# Side-chain swaps in an antibody Fv against glutaredoxin

Target, glutaredoxin: MIEIYGIPKEAYHCYGCISAMKLLDDLGIPYTLKPVFKQVGVDIIPDRDMIEELAGRLNSKSLRFVYPQIFINNEHIGGYKELRAIYDY

Starting Fv, with heavy (H:) and light (L:) chains each numbered sequentially: VH: QVQLVQSGSELKKPGASVRISCKASGYDFTRSRINWVRQAPGQGLEWMGWIKTRKGKPTYAQAFTGRFVFSLDTSVNTAYLQINSLEAGDTAVYYCAREDRKLIGTLEYWGQGTLVTVSS VL: QSALTQPPSASGSPGQSVTISCTGTSSNIGRSDSISWYQQHPGSAPKLIIYEVSKRPSGVPDRFSGSKSGNTASLTVSGLQAEDEADYYCSSGGVNTKGVFGGGTKLTVL

Structure prediction before any mutation:
């Protein structure tokens, strides 16, 4: 099971987020996107509940992260670089 | 149907080398890790390492970083385990097992095992 | 010593339930769901019976179940049958970390 905490394209261009999702899509490997921004009316703002969930999983007192943050089988592996290395078969 | 078929048993003397083959069929060979597992007579399972099957990059458990060599021939969907400078303690059954990229950490399919006996 | 600790033996009568423990650390059991169980009959290769803590592959009866609490994974075999007499191994790792097996548990059906 793969989970990606990431910035949706509507909010910011996140190269790592787009690249991680494209890598898994190209390989036919399922994942769950957990977007850290949400739409409220016409605005796109940080999703505090999602960011606090991530902070809890990382045992972090900070809510400031580099994205994406990727988990495989509940294990934190890092970002796109680490994901690419795992799937570089 | 996924299958892993290993080469037959081997009887060797100390100091010799052996190469065990593991031929895969029924799936895309290049999108997996082939794991090697040792079981000495009457003993438990011991993970030796894996090889990524597209580029042939091996990873070895610490105890197996010397005389043990993983390799591939992707043209025939085959993984190999070579054991150099055989010792009596290398007497064991050696298994290959497939770890699919969609089930990382899971050895779903196993070869039948290859007995290697090292005897004077 | 194995990094994962299993009892060396377990036993039960036909129809009973038996639970086999597999104790590790927070890094290999507690915080990872890459946990599997294998059954091995004498003279045969191991067979996967549980993966990702509690999932059963196709063809494995639902009387085999897996769970985890803290740093201990558990395999429960209910409705014991004679063919369940085998060796059972837990394993962890294999995502970014090297894999490891437990020492094995010989299950006897009395």
């Amino acid at each position: 099971m793969i989970e990606i905490y990431g910035i949706p394209k509507e909010a910011y261009h996140c190269y790592g987020c787009i690249s991680a999702m494209k890598l898994l899509d190209d390989l036919g490997i399922p994942y769950t996107l957990k977007p850290v921004f949400k739409q409220v009316g016409v605005d796109i703002i940080p999703d505090r509940d999602m960011i606090e969930e991530l902070a809890g999983r990382l045992n972090s007192k900070s809510l400031r992260f580099v994205y994406p943050q990727i988990f495989i089988n509940n294990e934190h592996i890092g970002g796109y670089k680490e994901l690419r290395a795992i799937y570089d078969y | 149907q996924v299958q892993l078929v290993q080469s037959g048993s081997e009887l060797k003397k100390p100091g010799a080398s052996v190469r065990i083959s593991c031929k895969a069929s029924g799936y895309d060979f290049t999108r997996s890790r082939i794991n090697w597992v040792r079981q000495a007579p009457g003993q438990g399972l011991e993970w030796m390492g894996w090889i990524k099957t597209r580029k042939g990059k091996p990873t070895y458990a610490q105890a197996f970083t010397g005389r043990f060599v993983f390799s591939l021939d992707t043209s025939v969907n085959t993984a190999y385990l070579q054991i150099n400078s055989l010792e009596a303690g290398d007497t064991a059954v050696y298994y290959c097992a497939r770890e699919d990229r969609k089930l990382i950490g899971t050895l779903e399919y196993w070869g039948q095992g290859t007995l290697v006996t090292v005897s004077s | 010593q194995s990094a994962l600790t299993q009892p060396p033996s377990a036993s039960g009568s036909p129809g009973q339930s038996v639970t086999i423990s597999c104790t590790g650390t927070s890094s290999n059991i507690g915080r990872s769901d890459s946990i599997s169980w294998y059954q091995q009959h004498p003279g045969s290769a191991p067979k996967l019976i549980i993966y990702e803590v509690s999932k059963r592959p196709s063809g494995v009866p639902d009387r085999f179940s897996g769970s985890k609490s803290g740093n201990t994974a558990s395999l429960t075999v209910s409705g014991l049958q004679a063919e369940d007499e085998a060796d059972y191994y837990c394993s962890s790792g294999g995502v970014n970390t090297k894999g490891v097996f437990g020492g094995g548990t010989k299950l006897t059906v009395l």

Nothing here was measured in a lab: all structures were predicted, and each outcome reflects how the model scored the interface.

## Round 1: H:Ile104Met/L:Glu52Tyr

The double swap H:Ile104Met/L:Glu52Tyr left predicted binding about the same. In CDR-H3, H:Ile104 had rested against target Tyr87 and made a backbone hydrogen bond to target Asn73. Methionine lost that bond but touched both Ile86 and Tyr87 of the target. In CDR-L2, the new tyrosine lay against target Asn73, which the glutamate had only grazed. Gains and losses may have cancelled, and neither swap was kept.

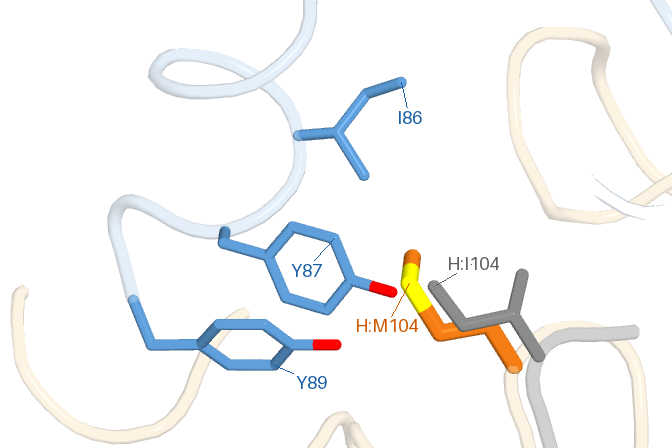
H:Ile104Met beside target Ile86, Tyr87 and Tyr89, with the old side chain in gray, the new one in orange and target residues in blue. Only one of the repeated predictions is pictured each time, with dashes for its possible hydrogen bonds; the description keeps to bonds found in a majority of the models.

## Round 2: L:Ser34Tyr

With L:Ser34Tyr, the Fv was far less likely to bind, by the model. This CDR-L1 serine had hydrogen-bonded to target Asn73, whereas the variant could not be placed reliably on the target. A bulky ring probably did not fit where a small hydroxyl had served. The serine stayed.

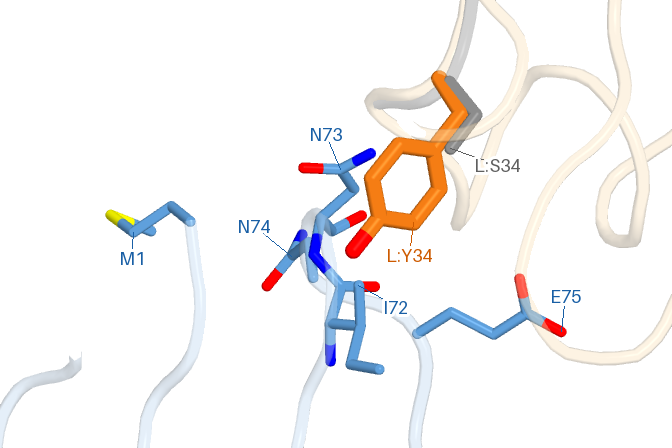
L:Ser34Tyr, overlaid on the parent's pose, near target Ile72, Asn73, Asn74 and Glu75.

## Round 3: L:Asp33Gln

Predicted binding was much weaker after L:Asp33Gln. The aspartate, also in CDR-L1, had nestled against target Asn73 and Asn74, its backbone hydrogen-bonded to that of Asn73. With glutamine, the model found no convincing arrangement of the complex. Glutamine can make the same backbone bond, so aspartate's shorter reach or negative charge may have mattered. The swap was dropped.

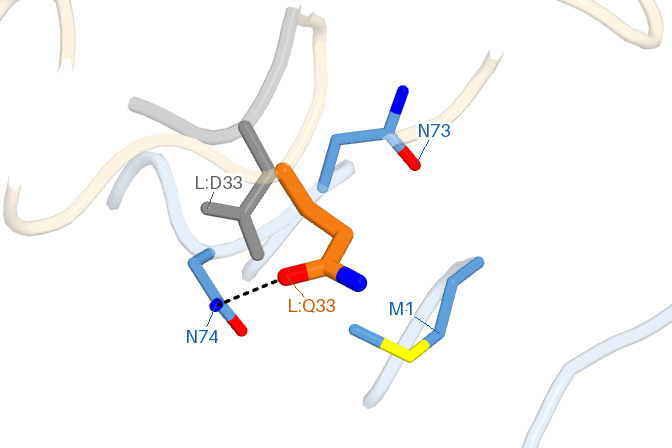
L:Asp33Gln with target Met1, Asn73 and Asn74.

## Round 4: L:Arg31Lys

L:Arg31Lys was level with the parent sequence by the score. Both side chains merely brushed target Asn74 and Glu75 from CDR-L1, so trading one positive residue for another at this fringe apparently changed little. The parent sequence was retained.

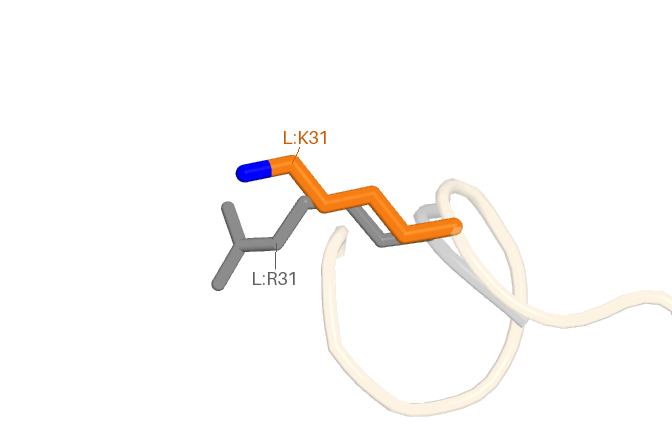
L:Arg31Lys, with no target residue near enough to be drawn.

## Round 5: H:Lys55Arg

The CDR-H2 swap H:Lys55Arg made no real difference to predicted binding. Arginine reproduced the lysine's salt bridge to target Asp88, its packing against target Asp88 and Tyr89, and its backbone hydrogen bond with the latter. Either long, positive side chain seemed to suit this acidic spot, and lysine remained.

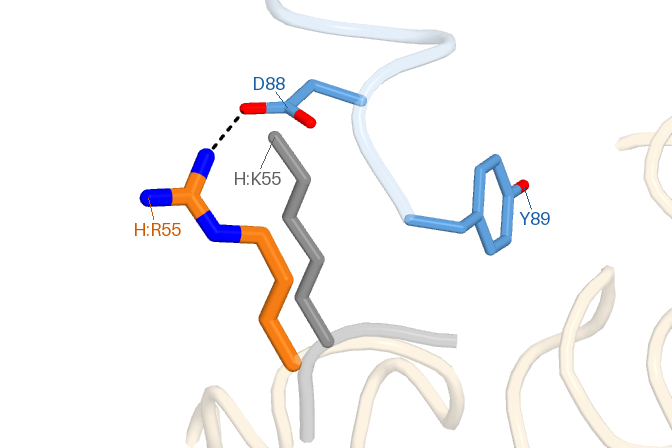
H:Lys55Arg next to target Asp88 and Tyr89.

## Round 6: H:Arg101Met

H:Arg101Met was predicted to boost binding. The CDR-H3 arginine had lain against target Leu27, Tyr87 and Tyr89. Methionine kept those contacts, reached target Ile29 and added a backbone hydrogen bond to target Tyr87. Elsewhere, H:Arg31 gained a hydrogen bond to the backbone of target Leu27.

This patch of aliphatic and aromatic residues plausibly preferred a flexible, nonpolar side chain, because shielding a charge from water is costly. The variant became the parent sequence.

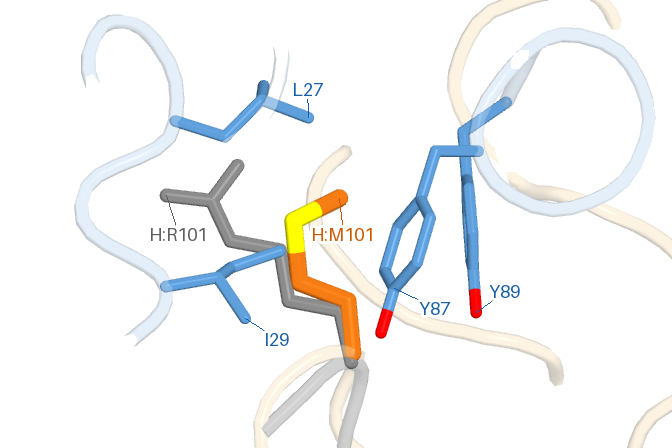
H:Arg101Met among target Leu27, Ile29, Tyr87 and Tyr89.

## Round 7: H:Glu99Asn

By the score, H:Glu99Asn was far inferior to the new parent sequence. Neither residue at this CDR-H3 position held a stable contact with the target, but the interface shifted. Although H:Arg33 and L:Val95 gained contacts, H:Arg31 and H:Lys52 lost their hydrogen bonds to the target backbone at Leu27 and Ile86, respectively. The glutamate may have helped organize the binding loops, and it was kept.

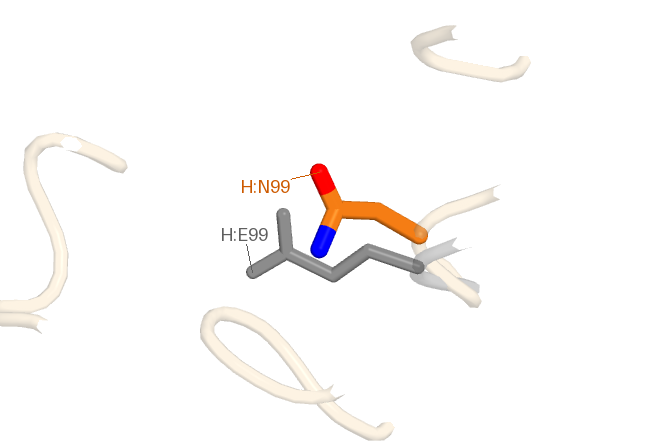
H:Glu99Asn, with no target residue close enough to show.

## Round 8: H:Glu99Asn/L:Val95Phe

The pair H:Glu99Asn/L:Val95Phe gave much weaker predicted binding. In CDR-L3, valine had touched only target Ile72. Phenylalanine also reached target Asn73 and Ile86 and made a backbone hydrogen bond to target Glu75. However, the hydrogen bonds lost in round 7 disappeared again, and H:Met101 parted from target Ile29. H:Glu99Asn had caused a large drop alone, and the ring's extra contacts did not rescue it. Both swaps were discarded.

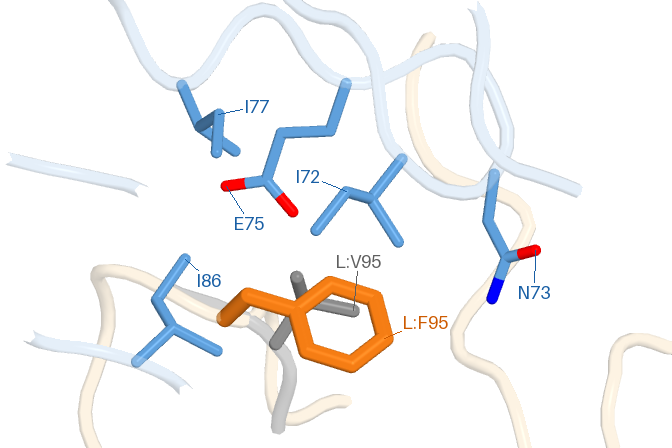
L:Val95Phe in the double variant, with target Ile72, Asn73, Glu75, Ile77 and Ile86.

## Round 9: L:Val95Phe

On its own, L:Val95Phe was predicted to diminish binding. The ring met target Glu75, Ile77 and Ile86 but gave up the valine's contact with target Ile72. Touching more residues did not help, perhaps because the compact valine fitted this surface more comfortably. The parent sequence stood.

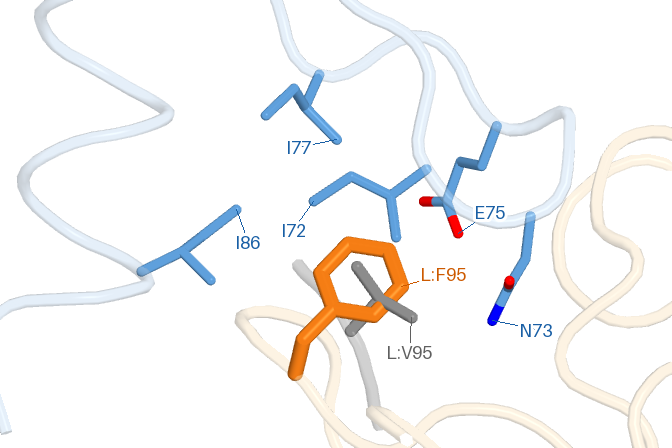
L:Val95Phe alone, with target Ile72, Asn73, Glu75, Ile77 and Ile86.

## Round 10: H:Arg54Asn/L:Asp33Lys

The model rated H:Arg54Asn/L:Asp33Lys far less likely to bind. In CDR-H2, H:Arg54 had leaned on target Tyr89 and shared a backbone hydrogen bond with it. Asparagine bonded to target Asp88 instead, while H:Arg33 and H:Lys52 also lost touch with that tyrosine. L:Lys33 kept the backbone bond with target Asn73 and reached target Met1, but lacked the hydrogen bond that aspartate made to target Asn74 in this parent.

Either swap could have been responsible, and neither was carried forward.

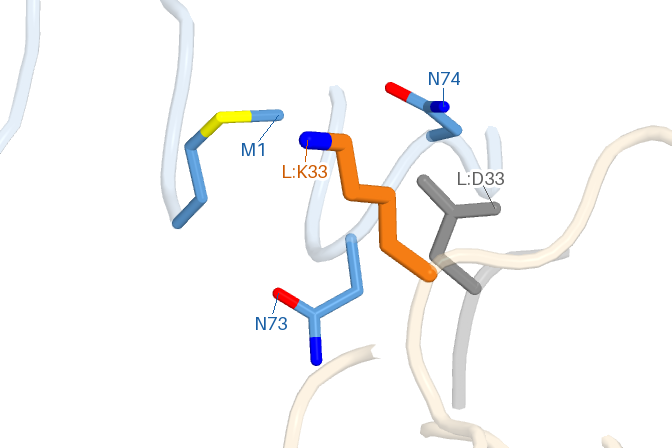
L:Asp33Lys facing target Met1, Asn73 and Asn74.

## Round 11: L:Arg31Lys/L:Ser32Thr

Predicted binding was stronger with L:Arg31Lys/L:Ser32Thr. Both CDR-L1 positions had previously only skimmed the target. Now both settled against target Glu75, and the threonine hydrogen-bonded to it. L:Glu52 also closed in on target Asn73.

Threonine keeps serine's hydroxyl and adds a methyl group, which may have steadied the bond and supplied packing. The lysine swap had been neutral in an earlier parent, but threonine was never tried alone, so the gain could have required both. The pair entered the parent sequence.

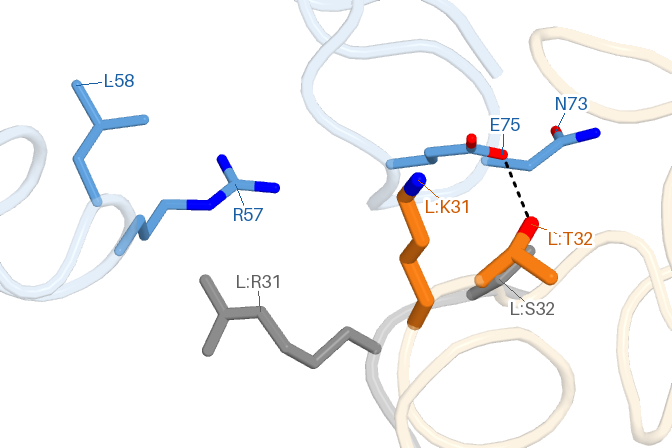
L:Arg31Lys/L:Ser32Thr with target Arg57, Leu58, Asn73 and Glu75.

## Round 12: H:Arg54Ile/L:Val95Ile

H:Arg54Ile/L:Val95Ile proved greatly inferior by the score. H:Ile54 still touched target Tyr89 but no longer formed the backbone hydrogen bond. L:Ile95 held on to target Ile72, added target Ile77 and Ile86, and bonded through its backbone to target Glu75, while L:Asn96 lost contact with target Ile77.

As in round 10, replacing H:Arg54 coincided with a lost bond and a large drop, though its effect could not be separated from the other swap's. The parent sequence was unchanged.

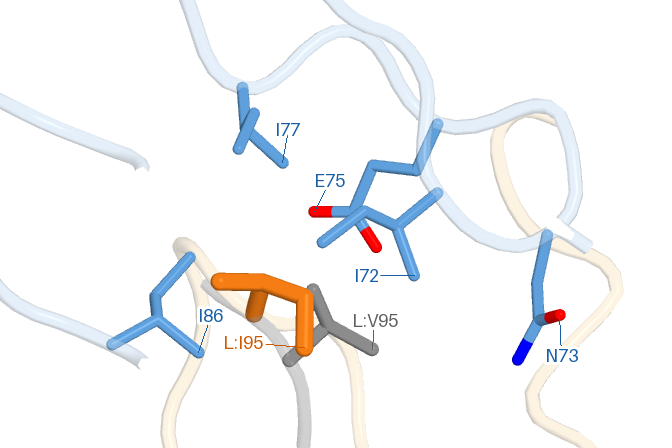
L:Val95Ile near target Ile72, Asn73, Glu75, Ile77 and Ile86.

## Round 13: H:Ser32Lys/H:Ile104Ser

Together, H:Ser32Lys/H:Ile104Ser were predicted to diminish binding sharply. In CDR-H1, lysine lost the serine's faint contact with target Tyr89. At H:104, serine kept neither the packing against target Tyr87 nor the backbone bond to target Asn73. H:Met101 also slipped away from target Leu27.

Since methionine had been tolerated in round 1, H:104 may need nonpolar bulk, although both rounds included a second swap. The variant was set aside.

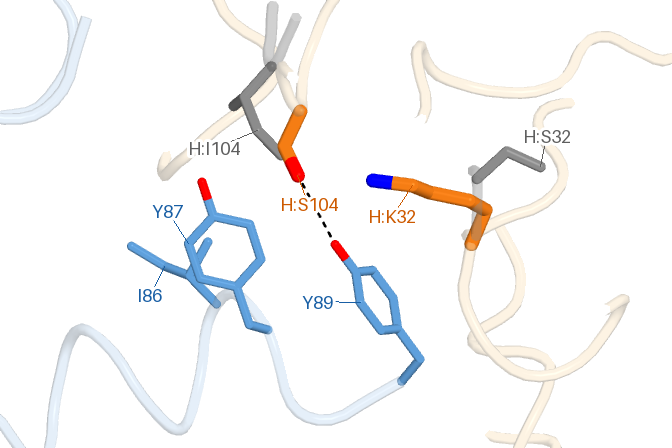
H:Ser32Lys/H:Ile104Ser with target Ile86, Tyr87 and Tyr89.

## Round 14: H:Ser32Met

H:Ser32Met made the Fv less likely to bind, by the model. Like serine, methionine hardly reached target Tyr89, so its own contacts did not explain the result. Elsewhere, L:Lys31 gained a salt bridge to target Glu75, but H:Lys52 lost its hydrogen bond to the backbone of target Ile86. That bond had also vanished in round 13, suggesting that a long side chain here might disturb neighboring loops. Serine was retained.

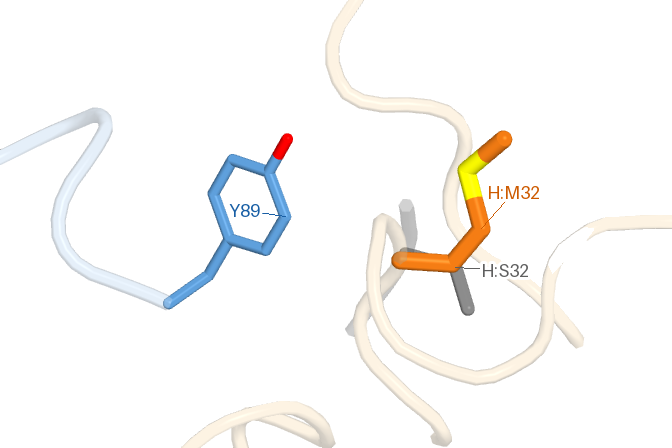
H:Ser32Met beside target Tyr89.

## Round 15: H:Lys52Ser

After H:Lys52Ser, predicted binding was far weaker. The CDR-H2 lysine had hydrogen-bonded to the target backbone at Ala85 and Ile86 while lying against target Tyr89. Serine made no lasting contact, presumably being too short to span the gap. H:Met101 also lost its bond to target Tyr87 and its contact with target Tyr89. The swap was rejected.

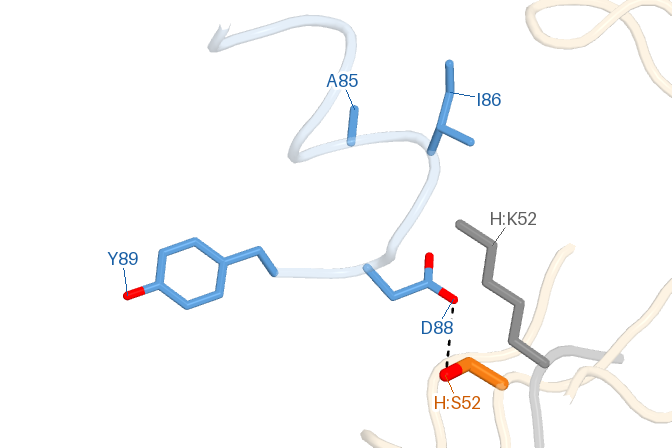
H:Lys52Ser with target Ala85, Ile86, Asp88 and Tyr89.

## The final design

The best design was the parent sequence from round 11, carrying H:Arg101Met/L:Arg31Lys/L:Ser32Thr. It was far superior to the starting Fv by the score, and its interface was modelled with confidence.

Final sequence: VH: QVQLVQSGSELKKPGASVRISCKASGYDFTRSRINWVRQAPGQGLEWMGWIKTRKGKPTYAQAFTGRFVFSLDTSVNTAYLQINSLEAGDTAVYYCAREDMKLIGTLEYWGQGTLVTVSS VL: QSALTQPPSASGSPGQSVTISCTGTSSNIGKTDSISWYQQHPGSAPKLIIYEVSKRPSGVPDRFSGSKSGNTASLTVSGLQAEDEADYYCSSGGVNTKGVFGGGTKLTVL

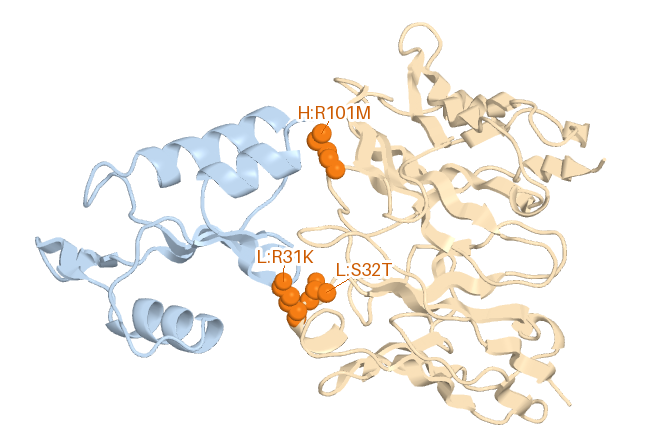
The whole final complex, with the target in pale blue, the Fv in pale orange and the side chains changed by H:Arg101Met/L:Arg31Lys/L:Ser32Thr as orange spheres.

## What this target wants from a binder

The predictions favored a heavy chain that gripped the target's C-terminal stretch, Ala85 to Tyr89. They preferred lysine at H:52 to reach the target backbone, and accepted lysine or arginine at H:55 opposite target Asp88. Nonpolar methionine at H:101 suited the patch formed by target Leu27, Ile29, Tyr87 and Tyr89. Arginine at H:54 and a sizeable nonpolar residue at H:104 also appeared useful, though that evidence came only from paired swaps.

On the light chain, the predictions favored short polar side chains along target Asn73 to Glu75. L:Thr32, L:Asp33 and L:Ser34 all supplied hydrogen bonds, with L:Lys31 packed alongside. Compact L:Val95 suited target Ile72.

The model disfavored aromatic bulk at L:34 or L:95, longer side chains at L:33 or H:32, and serine at H:52. It also penalized replacing H:Glu99 with asparagine, even though that position had no stable contact with the target. Extra contacts alone were a poor guide: the favored swaps added interactions while preserving those already in place.